Sequence changes in a minibinder against a Corynebacterium HAD hydrolase-like protein

The binder covers a surface of helices and loops on a HAD hydrolase-like protein from Corynebacterium. On one side, a target helix presents leucines among arginine and histidine side chains, and on the other lie loops rich in charged and polar residues. All structures and binding outcomes described here are computed, not measured.

Target sequence: MSSGTFLLLDIDGTLVDSFRGIRHSLLLALDELGVEHPSEEFLSTIAGPPMEQTLGRLGLDEQTARRGLHAYLRYFGESGWSMSQPYPGALDFLRRAAATPGLTVATCSSKGEGFARQTLEHFDMMEHLAFLGAAEEHGTRRTKIAVLDYVMDRLEIDPQRDTVVLVGDRIHDFEAANARSIDSIAAEWGYGRPDEYAAATHSASDFAATERILSDYFS

Starting binder, 65 residues in four helices: NMDLMTKAKLLIALDYYFYGAWEELEDFLKEDVGMDQEEVMEVFEEFEDKFGGMTLEEAEEYVSQ

Co-folded model of the target and the binder:
């Protein structure tokens, strides 16, 4: 059996920027609570950290912060999730990856399968993927590492035999990859802090840099 | 590993769980609660086992007892 070559991609924070939806949903939640909107400088920092931490930074007591979190999650599920935008260069990157002989491209995301499929289809990304690796809405496949295991099983990936690289933006991606002996690239354009990148094998500032690193794996 | 959380944190985790915000739940458990990867995986399994057949309101009532 010959070795295969696989590229596994996160969705949010790597291919798709959810910031607009996150901001929109938070502002609606604050409106519901009667809380004054924070500055644009504050709002520029809200993608990445857990939202309950963000609500705490606004100085809300625990009860009000939890009401805010509940409202935020509701607005995000109703409308915020659909306000995402592709990162600049993401679609072209996928087109080039899909055109690379011998390379199998799949996602590896904690995003629910339904939302992931709709998002990727909306942005014309789905046709460039051999497999959708995402979280199931019901069952146990929900953490990043559970999704990674699912993708490896379904694509018959063996890290000891195959060349496999995972691209993601957060420490959860790198920890899952490390636990399975897979090299990773930190997408510096996403939501992770620089101190998270230390857990990745490489880091890249954009898709062009990512491709330069990947060329060493796929040649 | 539900027992490693205060009631307030457990209720926050349930909000993420019931809204399908899996990455946010994993992030919260690691960053705020301080769990490692194995502990997080156990929480997801415990939540599915105890709450997978409940509504959020039922789960909140269970936790509040």
């Amino acid at each position: 059996m010959s070795s295969g070559t696989f590229l596994l991609l996160d969705i949010d924070g790597t291919l798709v920027d959810s910031f607009r939806g996150i901001r929109h949903s938070l502002l609606l939640a604050l409106d519901e609570l009667g809380v004054e909107h924070p500055s644009e400088e504050f709002l520029s920092t809200i993608a990445g950290p857990p939202m309950e931490q963000t609500l705490g930074r606004l100085g809300l007591d625990e009860q009000t912060a939890r009401r805010g979190l509940h409202a935020y999650l509701r607005y995000f599920g109703e409308s915020g999730w659909s306000m995402s935008q592709p990162y600049p260069g993401a679609l072209d990157f996928l087109r080039r990856a899909a055109a690379t002989p011998g390379l199998t491209v799949a996602t590896c995301s904690s995003k629910g399968e339904g939302f992931a499929r709709q998002t990727l289809e909306h942005f014309d990304m789905m046709e460039h993927l051999a497999f959708l690796g995402a979280a199931e809405e019901h069952g146990t496949r929900r953490t990043k590492i559970a999704v990674l295991d699912y993708v490896m099983d379904r694509l018959e990936i063996d890290p000891q035999r195959d060349t496999v690289v995972l691209v993601g933006d957060r420490i959860h991606d790198f920890e899952a990859a490390n636990a399975r002996s897979i090299d990773s690239i930190a997408a510096e354009w996403g939501y992770g802090r620089p101190d998270e990148y230390a857990a990745a094998t490489h880091s890249a500032s954009d898709f062009a840099a990512t491709e330069r690193i990947l060329s060493d794996y796929f040649s | 590993n539900m027992d490693l959380m205060t009631k307030a944190k457990l209720l926050i985790a349930l909000d993420y769980y019931f809204y399908g915000a899996w990455e946010e739940l994993e992030d919260f458990l690691k960053e705020d609660v301080g769990m490692d990867q194995e502990e997080v995986m156990e929480v997801f399994e415990e939540f599915e086992d105890k709450f997978g057949g409940m509504t959020l309101e039922e789960a909140e009532e269970y936790v509040s007892q």

1. The first round makes K9Y+Y19H in binder helix 1. Lys9 has no lasting target contact, while Tyr19 hydrogen-bonds to target His70 and lies against His70, Leu73 and Arg74. The pair seems inconsequential for predicted binding, and the starting design remains the running best. Tyr9 stays out of contact and His19 keeps only Leu73, but binder Asp15 now reaches His70 and Leu73, which may compensate.

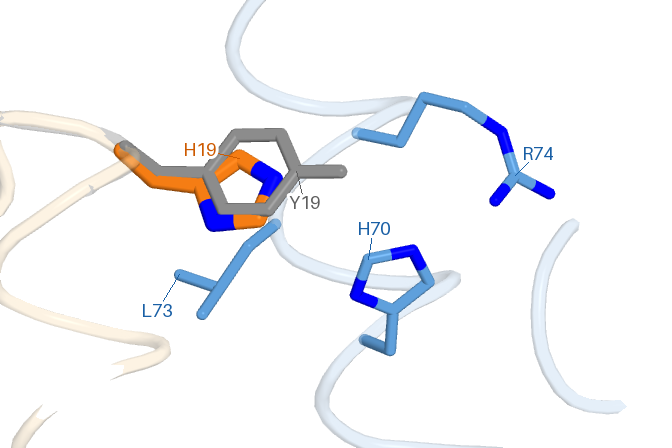
Y19H beside target His70, Leu73 and Arg74, with the old side chain gray, the new one orange and target residues blue. Throughout, dashed lines are the polar contacts of just the one model drawn; only those that persist from model to model count as bonds in the text.

2. F28W+D32E alters binder helix 2, where Phe28 rests on target Glu52 and Asp32 sits near that same negative charge. If these changes were made, binding would probably be untouched, so they are not kept. Trp28 adds contact with target Pro50 and a hydrogen bond to Glu52, and Glu32 bonds to target Gln53. Losses at binder Tyr16 and Trp22 may offset these gains.

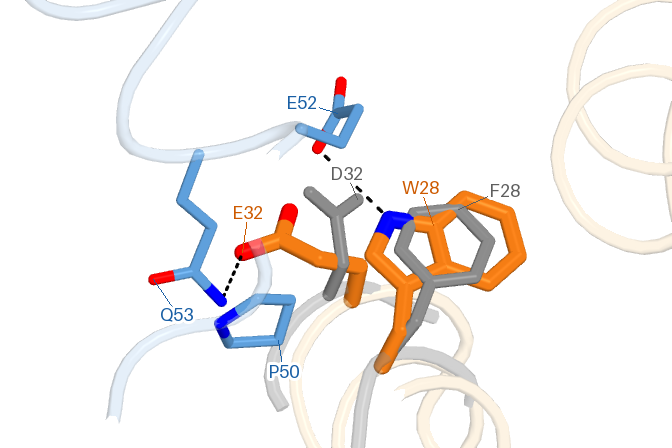
F28W+D32E with target Pro50, Glu52 and Gln53.

3. The binder is altered by D15E, at a helix 1 aspartate that forms a salt bridge with target Arg66. Its predicted grip is thereby tightened, giving a new running best. Glu15 trades the bridge for packing against target Leu69 and His70, and replaces binder Tyr19 as the hydrogen-bond partner of His70. The extra methylene probably supplies the reach.

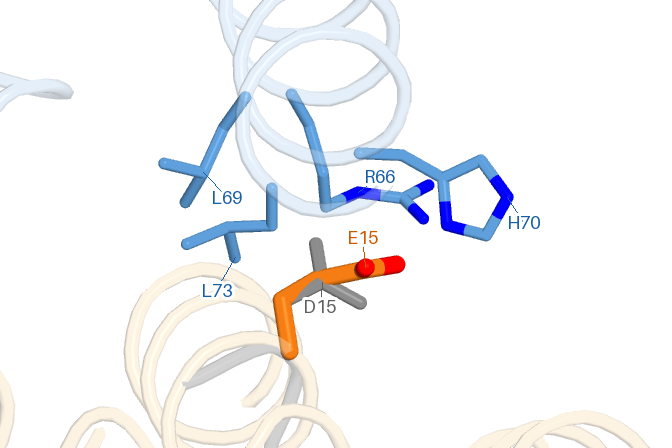
D15E with target Arg66, Leu69, His70 and Leu73.

4. F44W+E48K changes binder helix 3. Phe44 lies against target Arg142 and Thr143, while Glu48 touches target Gly139 and pairs with Arg142. Assuming the binder acquires both, the complex is expected to be far less stable, and they are dropped. No reliable bound arrangement emerges. Lysine may repel Arg142, or tryptophan may crowd the loop.

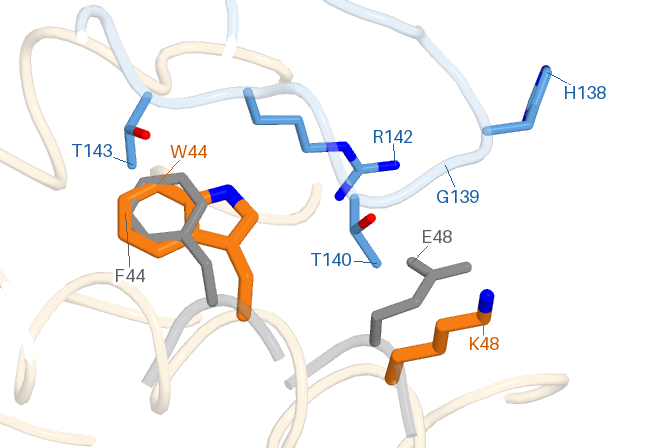
F44W+E48K with target Gly139, Arg142 and Thr143.

5. E23Y replaces a binder helix 2 glutamate lying near the like charges of target Asp10 and Asp173. Placed in the running best, it seems strongly unfavorable to predicted binding and is discarded. The variant cannot be positioned with confidence. Although it removes an apparent repulsion, the aromatic ring may be too large for this site.

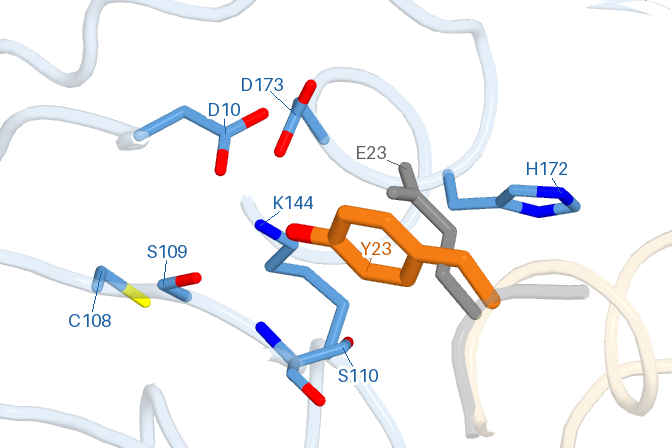
E23Y laid onto the earlier pose, near target Asp10, Ser110, Lys144 and Asp173.

6. Y19F removes the hydroxyl from binder Tyr19, whose ring lies against target His70, Leu73 and Arg74. If it were made, binding would probably be improved, and it joins the running best. Phe19 keeps the same neighbors, while binder Glu31 loses its salt bridge to target Arg170. The hydroxyl, no longer bonded to His70 since round 3, may have been costly to bury.

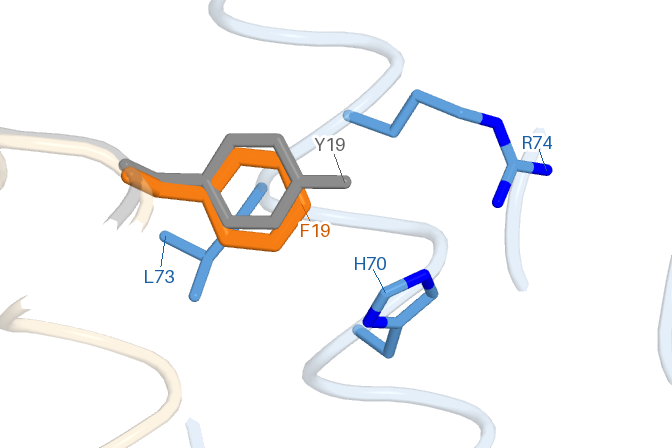
Y19F with target His70, Leu73 and Arg74.

7. Binder helix 2 is altered by F28L+E31A, where Phe28 rests on target Glu52 and Glu31 only grazes target Gln53. The modelled grip tightens, and both changes are carried forward. Leu28 scarcely reaches Glu52, Ala31 makes no lasting contact, and binder Tyr16 loses its bond to the Glu52 backbone. The contacts do not explain the gain, and neither change can be credited alone.

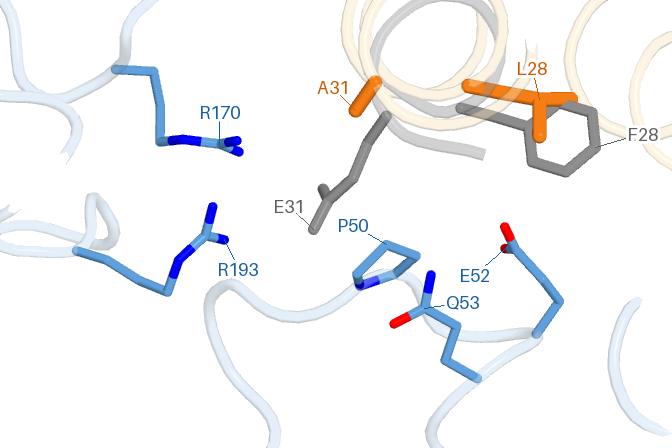
F28L+E31A with target Pro50, Glu52, Gln53 and Arg170.

8. K30R+L56H spans binder helices 2 and 4. Lys30 touches and hydrogen-bonds to target His172 and pairs with Glu175, while Leu56 brushes target His70. With both changes, the complex is predicted to be about as stable as before, and neither is kept. Arg30 retains only the salt bridge, perhaps the more important interaction, and His56 remains peripheral.

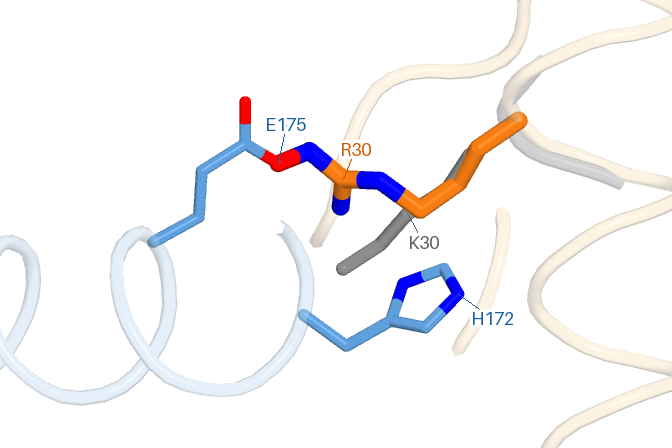
K30R with target His172 and Glu175.

9. In E26Q+Q37P, binder Glu26 contacts target Thr143 and His172 and hydrogen-bonds to the Lys144 backbone, while binder Gln37 touches target Glu175. The pair appears highly unfavorable to computed binding and is set aside. The binder shifts, and neither new residue holds a contact. Loss of the backbone bond, distortion of helix 3 by proline, or both could be responsible.

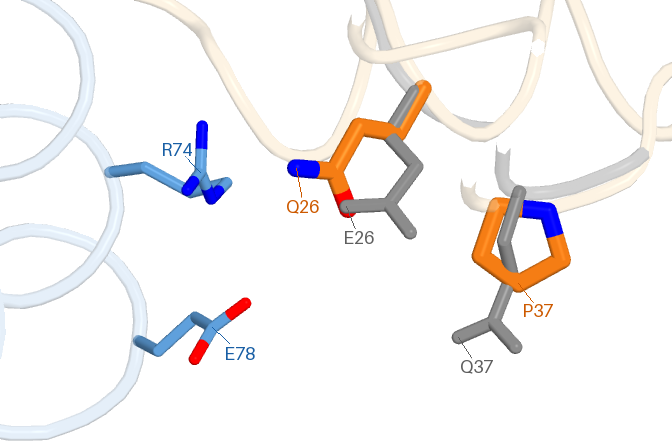
E26Q+Q37P with the old binder laid onto the new pose, showing target Arg74 and Glu78.

10. F19Y restores the hydroxyl to the binder ring that meets target His70, Leu73 and Arg74. If it were made, binding would probably be compromised, so Phe19 stays. Tyr19 touches the same residues. As in round 6, this suggests that a hydroxyl without a partner is a liability here.

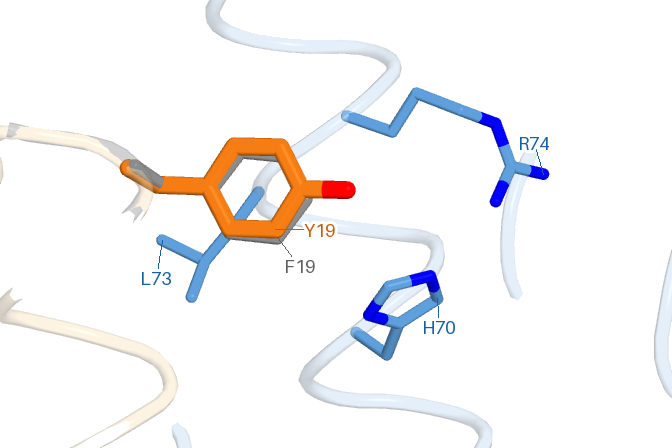
F19Y with target His70, Leu73 and Arg74.

11. The binder is altered by M41D, at a helix 3 methionine resting on target Ile145. Its predicted grip stays much as it was, and the running best stands. Asp41 only skims target Thr143 and Ile145, and binder Tyr17 and Lys30 lose hydrogen bonds. The methionine contact thus appears dispensable.

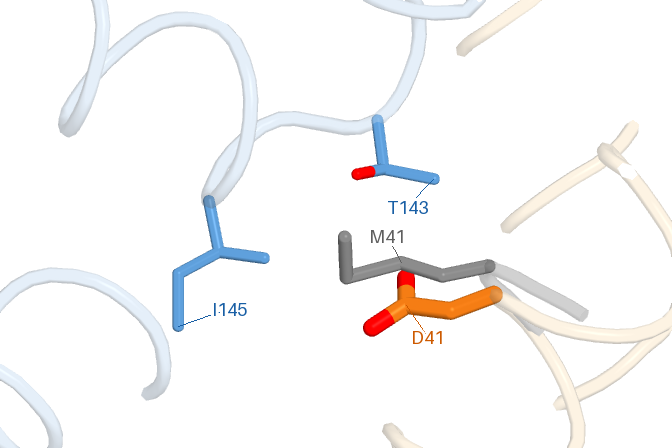
M41D with target Thr143 and Ile145.

12. F19H+E26Q changes the binder ring against target His70, Leu73 and Arg74, together with the glutamate bonded to the target Lys144 backbone. Assuming the binder acquires both, the modelled complex will be much less stable, and they are rejected. His19 reaches only Leu73, while Gln26 still touches target Thr143 and His172 but lacks the backbone bond. Weakening both patches at once may explain the large effect.

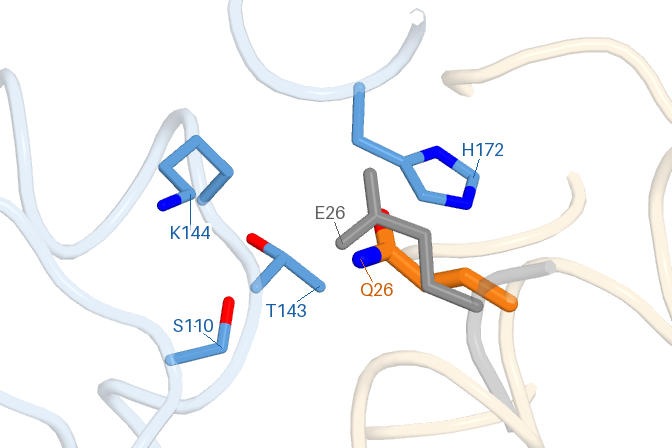
E26Q with target Ser110, Thr143, Lys144 and His172.

13. E23N+F44Y replaces binder Glu23, near target Asp10 and Asp173, and binder Phe44, against target Arg142 and Thr143. In the running best, the pair seems very unfavorable to predicted binding and is not retained. No dependable placement is found. Bulk cannot be the trouble with asparagine, so either glutamate itself matters at position 23 or the Tyr44 hydroxyl is poorly accommodated, or perhaps both.

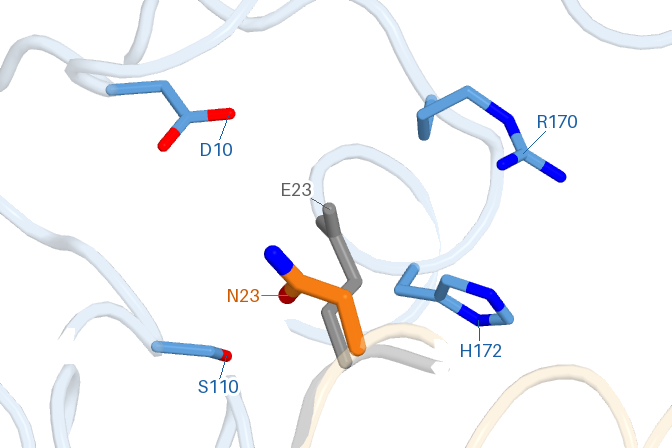
E23N laid onto the earlier pose, near target Asp10, Ser110, Arg170 and His172.

14. A21I alters the loop between binder helices 1 and 2, where Ala21 lightly touches target Leu73. If it were made, binding would probably be severely compromised, so alanine stays. Ile21 touches Leu73 just as lightly, and the contacts offer little explanation. A branched side chain may strain the turn.

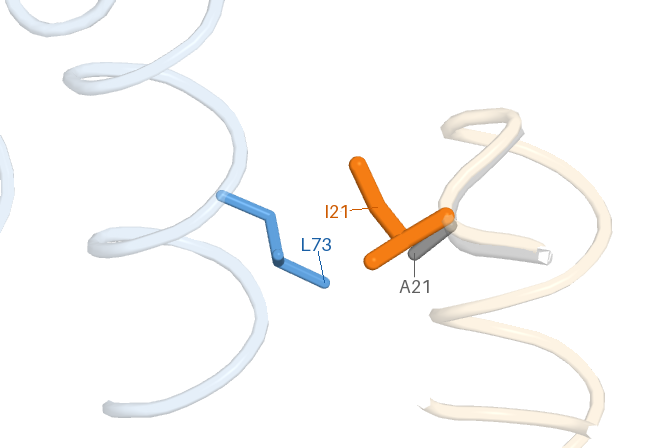
A21I with target Leu73.

15. The binder is altered by I12K+E26S. Ile12 rests on target Glu52, and Glu26 engages target Thr143, Lys144 and His172. The predicted grip is greatly loosened, and the pair is dropped. The bound arrangement becomes uncertain. Serine is probably too short to reach the Lys144 backbone, and lysine may pack less well than isoleucine, but their effects are not separated.

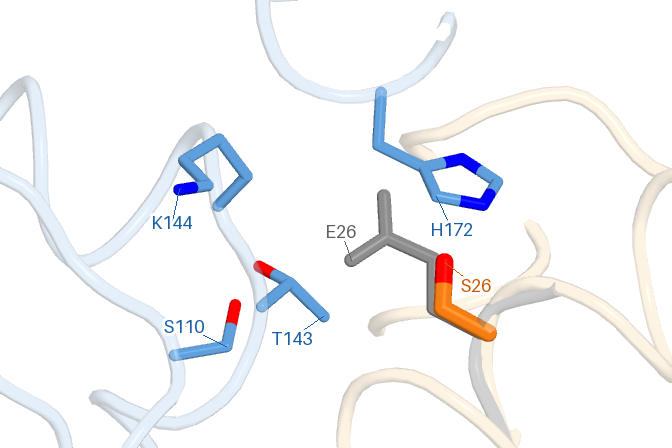
E26S laid onto the earlier pose, near target Thr143, Lys144 and His172.

16. E26Q alone neutralizes the binder glutamate that meets target Thr143, His172 and the Lys144 backbone. With this change, the complex is expected to be less stable, and Glu26 is kept. Gln26 retains only Thr143, suggesting that the backbone prefers a charged acceptor. The larger losses in rounds 9 and 12 probably owe something to the accompanying changes.

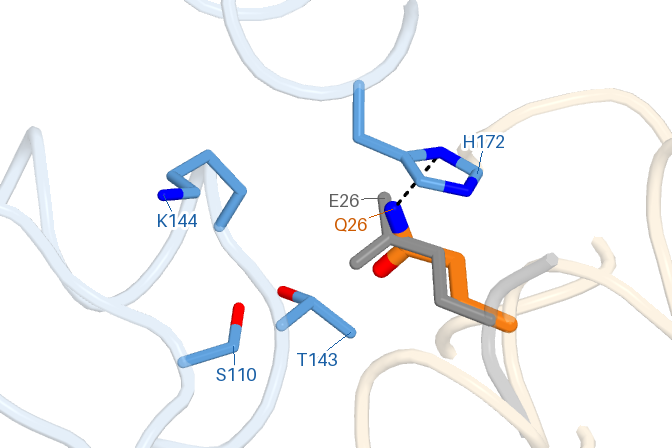
E26Q with target Ser110, Thr143, Lys144 and His172.

17. F19H+D27S replaces binder Phe19, against target His70, Leu73 and Arg74, and binder Asp27, which pairs with target Arg170 and bonds to His172. The combination seems unfavorable to predicted binding and is not adopted. His19 again keeps only Leu73, and Ser27 preserves the His172 bond without the salt bridge. Either loss could contribute.

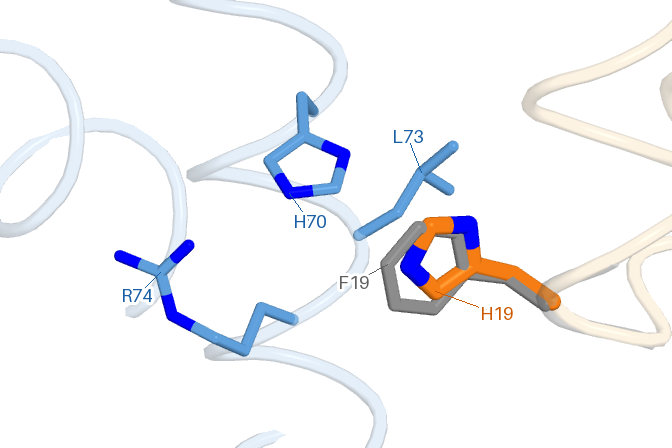
F19H with target His70, Leu73 and Arg74.

The best design overall is that of round 7. It carries D15E+Y19F+F28L+E31A, has a confidently modelled interface, and is predicted to bind far better than the starting binder.

Final sequence: NMDLMTKAKLLIALEYYFFGAWEELEDLLKADVGMDQEEVMEVFEEFEDKFGGMTLEEAEEYVSQ

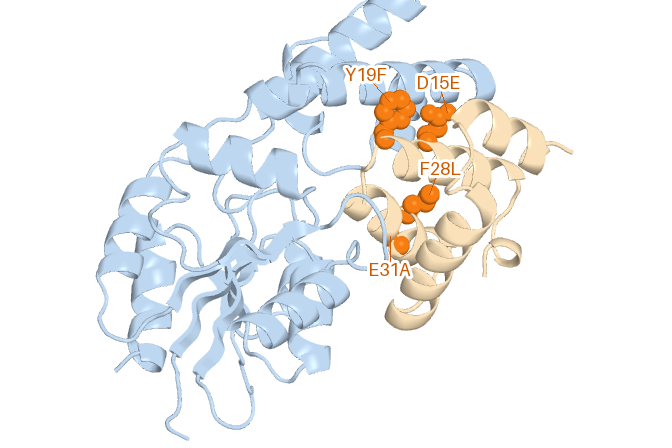
The final complex, with the target pale blue, the binder pale orange and side chains that differ from the start as orange spheres.

Against the target helix bearing Leu69, His70 and Leu73, the predictions favor glutamate over aspartate at binder position 15 and, alongside it, phenylalanine over tyrosine at 19. Against the target loops, they favor binder Glu26, whose carboxylate reaches the Lys144 backbone. Each preference is supported by a single change. Binder Leu28 and Ala31 are favored as a pair.

The modelled interface also uses binder Tyr16, Tyr17 and Trp22, which are never varied. Nonpolar side chains at binder positions 12 and 44, and acids at 27 and 48 facing target Arg170 and Arg142, appear worth keeping, though they are changed only in combinations. Position 30 appears to accept lysine or arginine opposite target Glu175, and position 41 tolerates aspartate.

The predictions argue against isoleucine in place of binder Ala21, against neutralizing Glu26, and against replacing Glu23, at least with tyrosine, despite its acidic neighbors. Added contacts alone do not ensure better predicted binding to this surface.